Mutating a minibinder against an ABC transporter ATPase

The target is an ABC transporter ATPase from a Saprospiraceae bacterium.

Target sequence: MLNFIAFPENSRIWIYSSDRIISDDKIPYVHNTIQEFTNSWTSHQQGLVAGGGILHNFFIVLVVNEELNTPGGCSIDKSVHFIQDLGKKLQVDFFNRMMVHYIQNEEVHVIHLEKISEVLKAGVMNENTLFFNSLVSNKKDFINQWLTPLKDSWINKFLE

Starting binder: DFREELEKAREVLRDFAEDIKKRGEGNPRARANAIAILKYLIRFLGDYPELRAELERLIREIQ

Folding the sequences together gives this model.
Amino acid sequence: MLNFIAFPENSRIWIYSSDRIISDDKIPYVHNTIQEFTNSWTSHQQGLVAGGGILHNFFIVLVVNEELNTPGGCSIDKSVHFIQDLGKKLQVDFFNRMMVHYIQNEEVHVIHLEKISEVLKAGVMNENTLFFNSLVSNKKDFINQWLTPLKDSWINKFLE
Amino acid sequence: DFREELEKAREVLRDFAEDIKKRGEGNPRARANAIAILKYLIRFLGDYPELRAELERLIREIQ
């Protein structure tokens, strides 16, 4: 993640969101495994200028500075297989599109998309509740738009 | 040389925090996202006391 801070704003990002919180005692293992992957990650027979980390005990973030080398389809597939294998070891699913993440009381929570209308009606959350938009694809949008109010999010379209 | 790499890391962190302060004047969400990254770095770079102190100071400045 120090590389993320140094990389250009147009650097490419992937966010993989776990369906369950990853216990804090496993975070060093996840961190080290990500560093090993990004250090060996190649495209077009050349190293990628890459970094990564795990945030909020839920989100794996991979970042590539594309100035020197860009990931091709096979290299992206290798990163997907890496995340799939890591999910198996952690007994979590990073690819469940029905699970969404939000902040409440300074904690990160995960909820099934279909439950949001119910918790809105119950007053547990409101239209300004901040959700994580894991669809952001570059550093600029990650910094500015990764947290998004429910009313401005893609999730809002499914509530109607 | 180790000292040089450490100072380069501190410069990168200071530049990042300054950029976030400018963005954060109109976007408090940019501050929250940046703080998550800095807290992650404290965990994995915090064995270097000068970096840890810098990271902690920068979080306070951004908040």

Every structure and every change in binding described here is a computed prediction, and none has been measured.

Step 1. The binder first receives A36M+Y40V+L41R+F44M, all in helix 2. On the target, A36 touches H56, L41 meets M1 and L2, and F44 covers I27, P28 and H31. Y40 lies against target M1, H31, G53, I54 and L55, hydrogen-bonding to H31. The variant ranks far worse, and no reliable complex is predicted. Shrinking the tyrosine and putting a charge among nonpolar groups are both plausible causes.

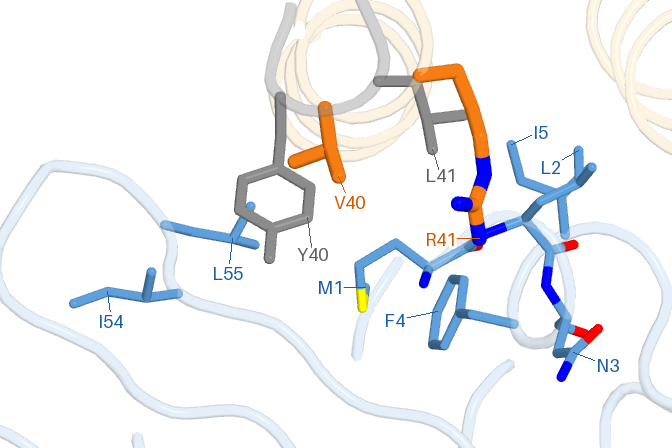
Y40V+L41R on the earlier pose near target M1, L2, I54 and L55, with old side chains gray, new ones orange and target residues blue. Only one of the repeated predictions is pictured each time, with dashes for its possible hydrogen bonds; the discussion ignores those that don't recur across predictions.

Step 2. Next the starting design takes V12I+N33D+L41I+L51I. V12 touches target I5 and A6, L41 meets target M1 and L2, and L51 has no lasting contact. N33 hydrogen-bonds to the backbone of target F142 and I143 and rests against W146 and L147. This ranks worse. I12 and I41 keep the same partners, but D33 retains only target W146. Aspartate cannot donate hydrogen bonds to backbone carbonyls, which may explain the decline.

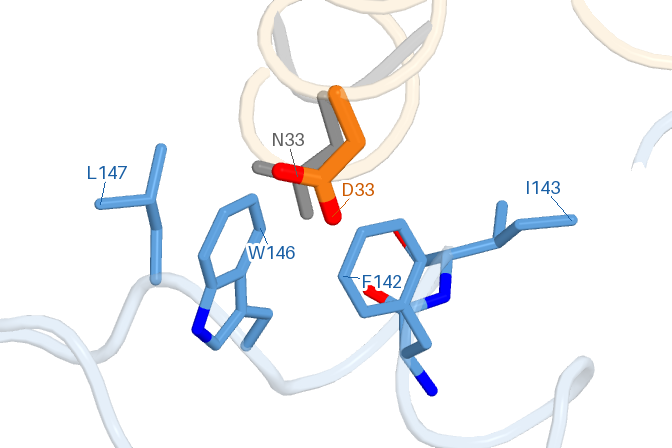
N33D beside target F142, I143, W146 and L147.

Step 3. F44R replaces only the ring covering target I27, P28 and H31. The design ranks far worse than the start and cannot be placed on the target with confidence. This patch probably needs nonpolar cover, which a charged arginine supplies poorly.

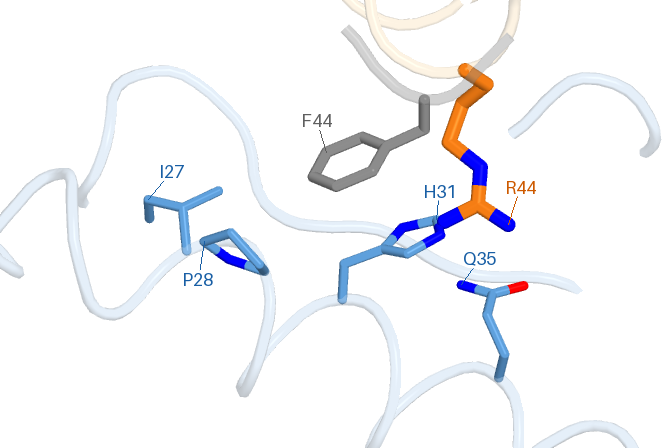
F44R on the earlier pose near target I27, P28, H31 and Q35.

Step 4. L38F enlarges a helix 2 residue that only grazes target I5. It ranks better and becomes the best design so far. F38 now packs against I5, while in helix 1 the binder's L13 reaches target I5 and its F16 reaches target I143. The larger ring seems to fill a hydrophobic gap and help seat the neighboring helix.

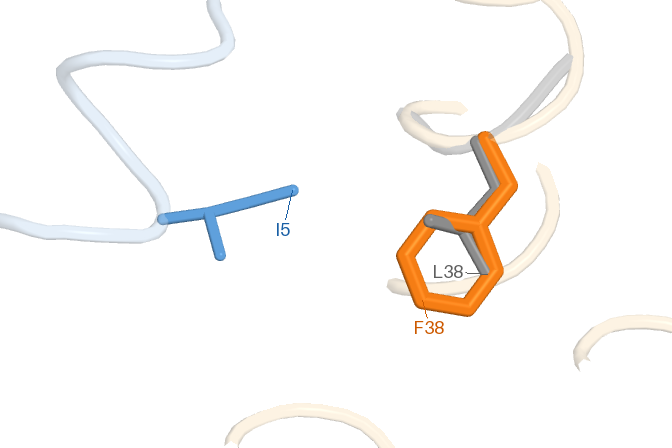
L38F beside target I5.

Step 5. D19Y removes a helix 1 negative charge that sits near the like charge of target E9. The ranking is about the same, so the mutation is set aside. Y19 lies against E9 and hydrogen-bonds to it, but binder L13 loses target I5. Any relief of repulsion may be small or offset by that loss.

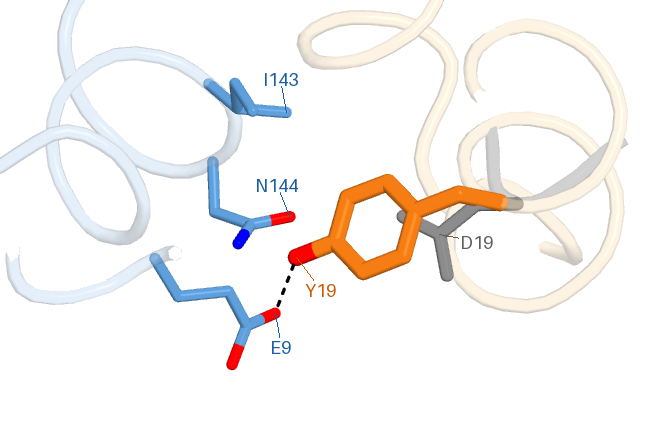
D19Y near target E9, I143 and N144.

Step 6. The tyrosine returns in D19Y+R23E+N33P+L45E. Beforehand, D19 lies near target E9, R23 forms a salt bridge with it, N33 bonds to the backbone of target F142 and I143, and L45 touches target L2. The combination ranks better, and all four mutations are carried forward. Y19 bonds to target E9, E23 bonds to target N144, and P33 rests on target F142 and W146, while E45 has no stable partner. Binder F16 and I20 gain target K139 and I143, respectively. Proline is often tolerated near the start of a helix, and its compact ring may suit this aromatic patch, though no single mutation can be credited.

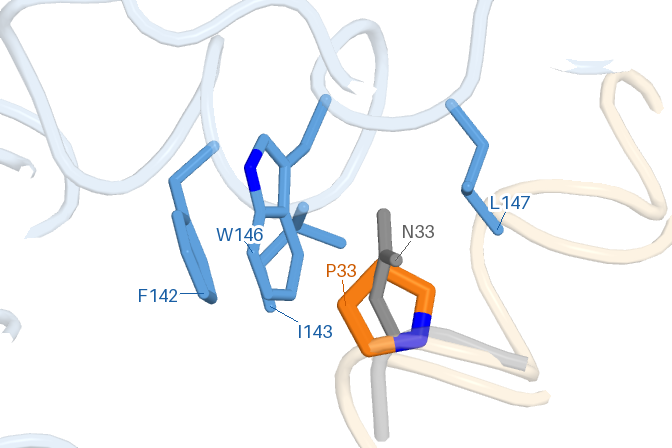
N33P beside target F142, I143, W146 and L147.

Step 7. N27A removes an amide in the binder's loop that hydrogen-bonds to the backbone of target N144. The result ranks worse. A27 makes no lasting contact, and binder E23 also loses its bond to N144. Binder R29 gains backbone bonds to target N144 and L147, apparently too little to replace an asparagine that anchors the loop.

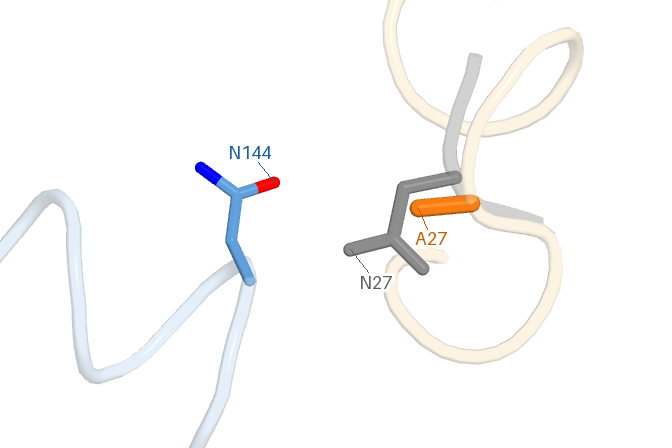
N27A beside target N144.

Step 8. L13W+A30M+I37V alters three nonpolar contacts: L13 with target L2 and I5, A30 with target I143, and I37 with target M1, F4 and I5. Against the best design so far, it ranks worse. W13 and M30 keep their partners, V37 loses target M1, and helix 1 loses packing against target E9, K139 and I143. The bulkier residues may push that helix away, but the effects cannot be separated.

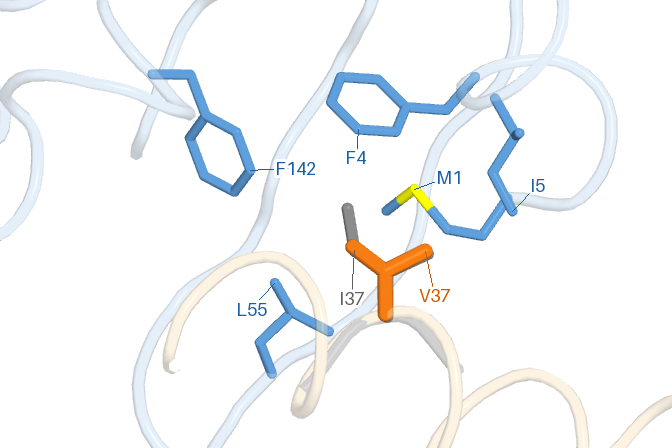
I37V among target M1, F4, I5, L55 and F142.

Step 9. E23D shortens the helix 1 side chain that hydrogen-bonds to target N144. It ranks far worse. D23 scarcely reaches N144, and binder F16 and Y19 lose their packing on target K139 and E9, respectively. Shorter reach and aspartate's lower helix propensity may both contribute, as the contacts alone do not explain so large a drop.

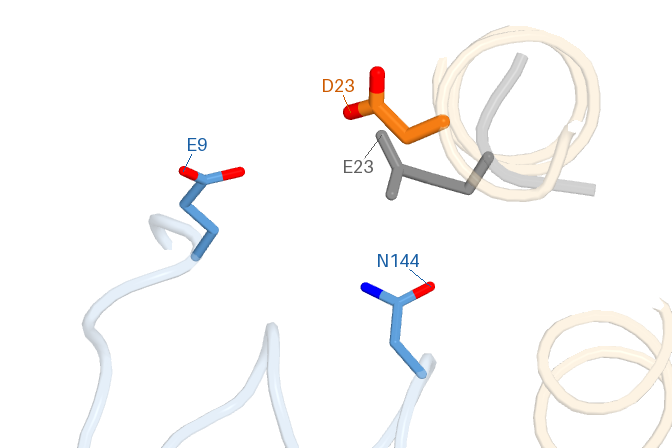
E23D near target E9 and N144.

Step 10. Y19I+N27F+I37Y+F44Y changes the residues bonded to target E9 and N144, along with I37, against target M1, F4 and I5, and F44, against target I27, P28 and H31. This variant ranks far worse, with no dependable binding geometry. Two hydrogen-bonding side chains are gone, and tyrosine may be too large for position 37.

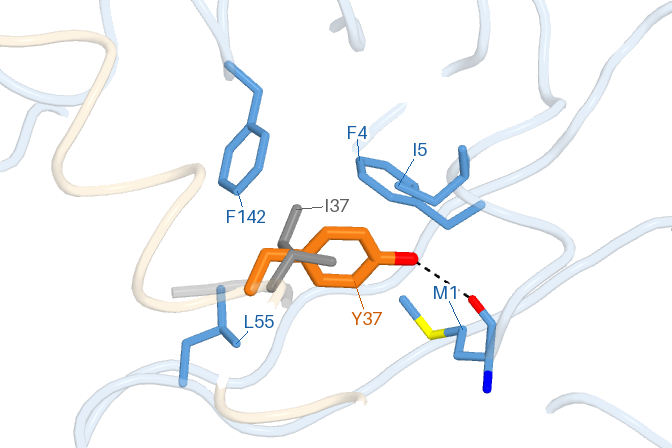
I37Y among target M1, F4, I5, L55 and F142.

Step 11. In A32I+A53E+Q63R, A32 just brushes target L147, while A53 in helix 3 and the terminal Q63 have no regular contact. The ranking is essentially unchanged, and none is kept. I32 packs against L147 and binder R29 bonds to that residue's backbone, but binder F16 and E23 lose their contacts with target K139 and N144. Gains and losses may cancel, with E53 and R63 still unengaged.

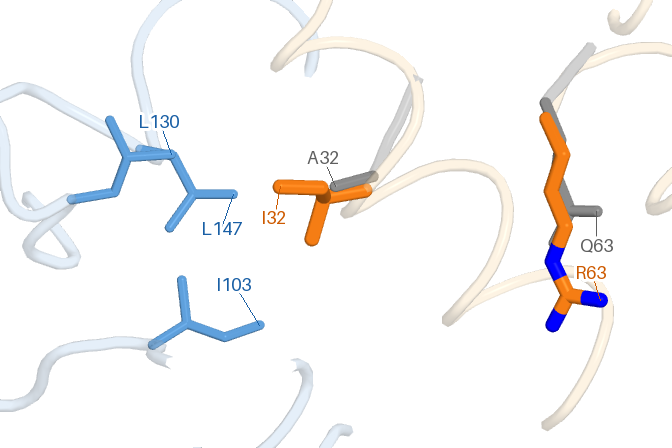
A32I+Q63R with target I103, L130 and L147.

Step 12. L13V+P33Y+Y40T replaces the leucine on target L2 and I5, the proline on target F142 and W146, and the tyrosine between target M1, H31 and the G53 to L55 strand. The design ranks far worse, and its placement is uncertain. Threonine probably leaves much of the tyrosine's site empty, while Y33 may crowd its surroundings.

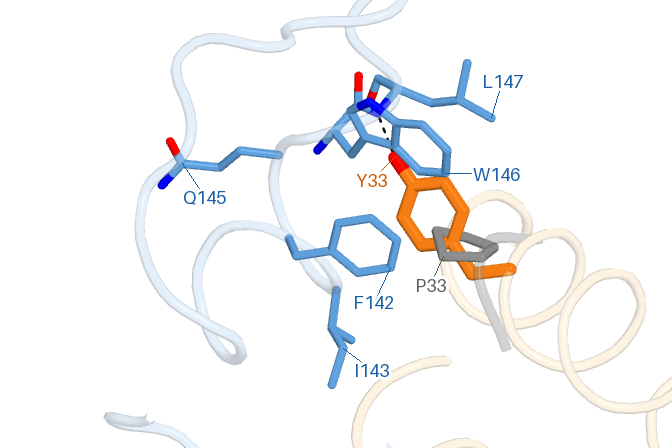
P33Y near target F142, I143, W146 and L147.

Step 13. E23D+Y40A+F44L trims the glutamate bonded to target N144, the tyrosine bonded to target H31, and the ring over target I27, P28 and H31. It ranks far worse. L44 keeps those three partners, but A40 hardly reaches target I54 and L55, D23 only grazes target N144, and binder N27 loses its backbone bond there. E23D is damaging by itself, so the added cost of vacating the tyrosine's site is likely but unproven.

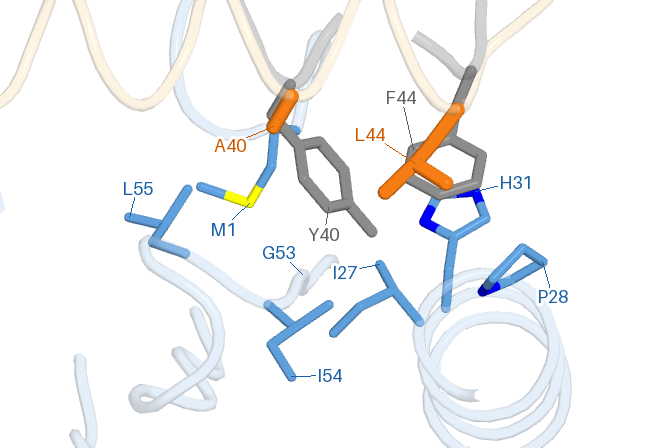
Y40A+F44L near target I27, P28, H31, I54 and L55.

Step 14. The mutations are L13M+A32I+R43K+F44M. L13 touches target L2 and I5, A32 skims target L147, and F44 covers target I27, P28 and H31. R43 holds target D24 by a salt bridge and a backbone hydrogen bond, and leans on I27. The variant ranks about level with the best design so far and is not adopted. M13 keeps only target I5, I32 gains target L147, K43 keeps only the salt bridge, and M44 covers the same patch as before. Binder I37 and F38 lose target I5. Preserving positive charge at 43 and nonpolar character at 44 appears sufficient in this combination.

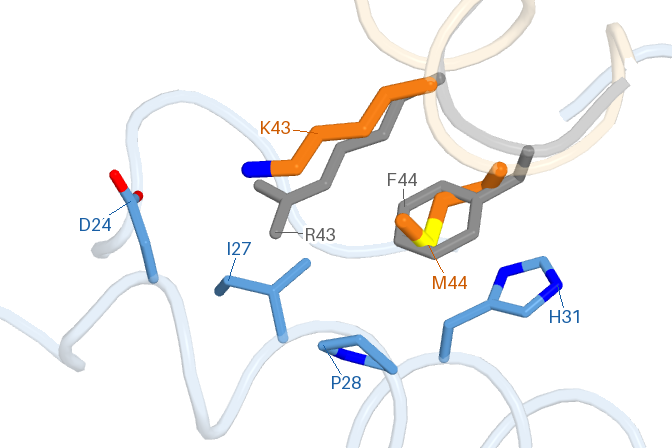
R43K+F44M beside target D24, I27, P28 and H31.

Step 15. F38R exchanges the ring lying on target I5 for a charged side chain. The outcome is a far worse rank, with no convincing complex. Burying arginine against isoleucine would strip water from its charge without offering a partner, so this position probably needs hydrophobic bulk.

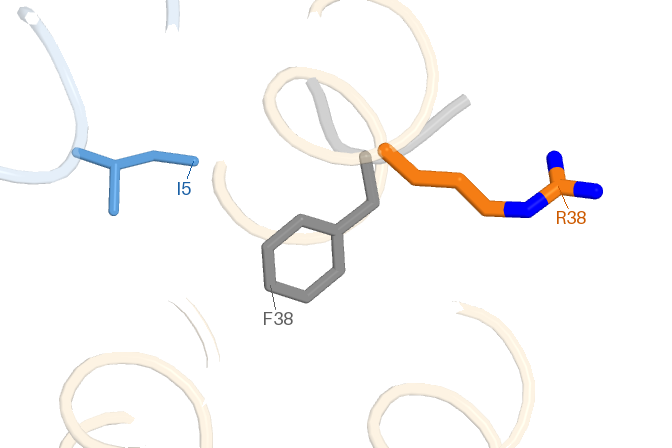
F38R on the earlier pose beside target I5.

Step 16. A9I+G24A+I37V changes A9, in slight contact with target L2, G24, which has no target partner, and I37, against target M1, F4 and I5. It ranks better and becomes the best design so far. I9 packs against L2, and V37 retains all three partners. Binder Y19, R29 and L41 gain contacts with target I143, L147 and I5, respectively, though binder L13 loses L2. A24 remains off the target but may stabilize helix 1. Fuller cover of L2 may also help, while valine's contribution is unclear, since it also appears in step 8.

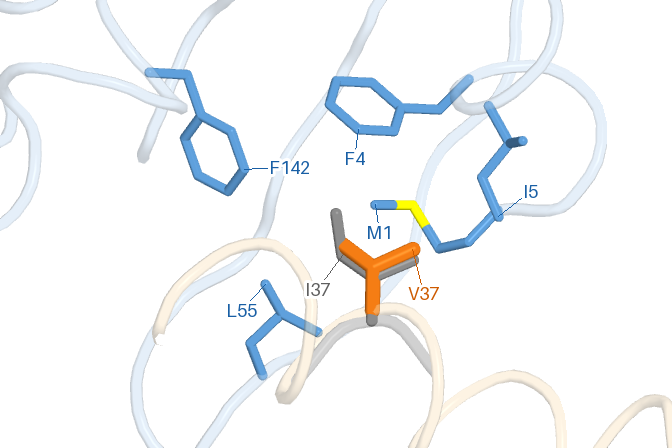
I37V with target M1, F4, I5, L55 and F142.

Step 17. P33F enlarges the residue now resting on target F142, I143 and W146. The mutant ranks far worse. F33 keeps those partners and adds target F4, yet binder F16, A30 and A36 lose target K139, I143 and H56, respectively. The ring seems to act as a wedge, gaining local contact at the expense of the wider fit.

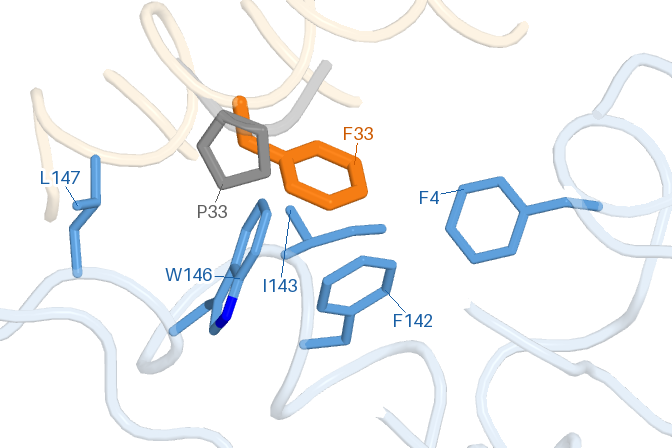
P33F among target F4, F142, I143, W146 and L147.

Step 18. N27Q+A30R+R43M+E45K alters N27, bonded to target N144, A30, against target I143, R43, paired with target D24, and E45, now bonded to the backbone of target M1. It ranks far worse, and no trustworthy arrangement emerges. The missing salt bridge, a disturbed loop anchor or a bulky charge against I143 could each contribute.

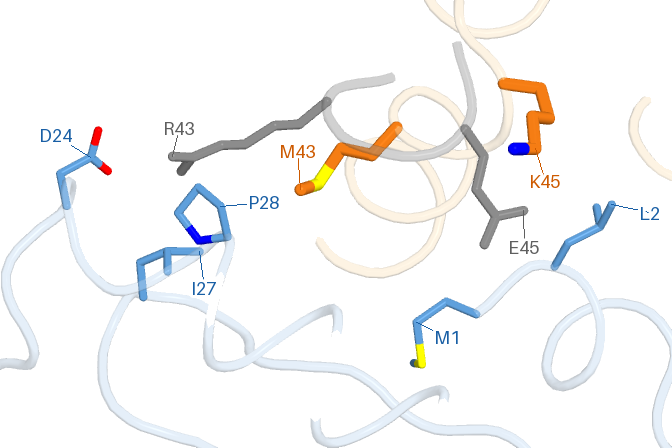
R43M+E45K on the earlier pose near target M1, L2, D24, I27 and P28.

The best design overall comes from step 16 and ranks far better than the start in predicted binding. It carries A9I+D19Y+R23E+G24A+N33P+I37V+L38F+L45E.

Final binder: DFREELEKIREVLRDFAEYIKKEAEGNPRARAPAIAVFKYLIRFEGDYPELRAELERLIREIQ

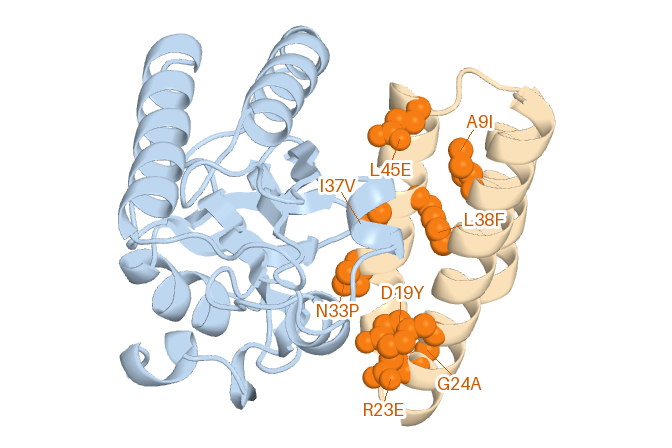
The final complex, with the target pale blue, the binder pale orange and side chains that differ from the start as orange spheres.

The predictions favor a broad nonpolar face over target M1, L2, F4 and I5, supplied by binder I9, V12, L13, F16, V37, F38 and L41. Of these, only F38 has a gain shown in isolation. Nearby, they favor Y40 between target H31 and the G53 to L55 strand, a nonpolar residue at 44, and a positive residue at 43 facing target D24, although the evidence for 40 and 43 comes from combined mutations.

Around target F142 to L147, the predictions favor compact side chains, as in binder A30 and P33, with binder N27 and the full length of E23 reaching target N144. They disfavor arginine at 38 or 44, a large aromatic ring at 33, aspartate at 23, alanine at 27 and, probably, a small residue at 40. Added bulk appears to help where it fills a gap without disturbing the surrounding contacts.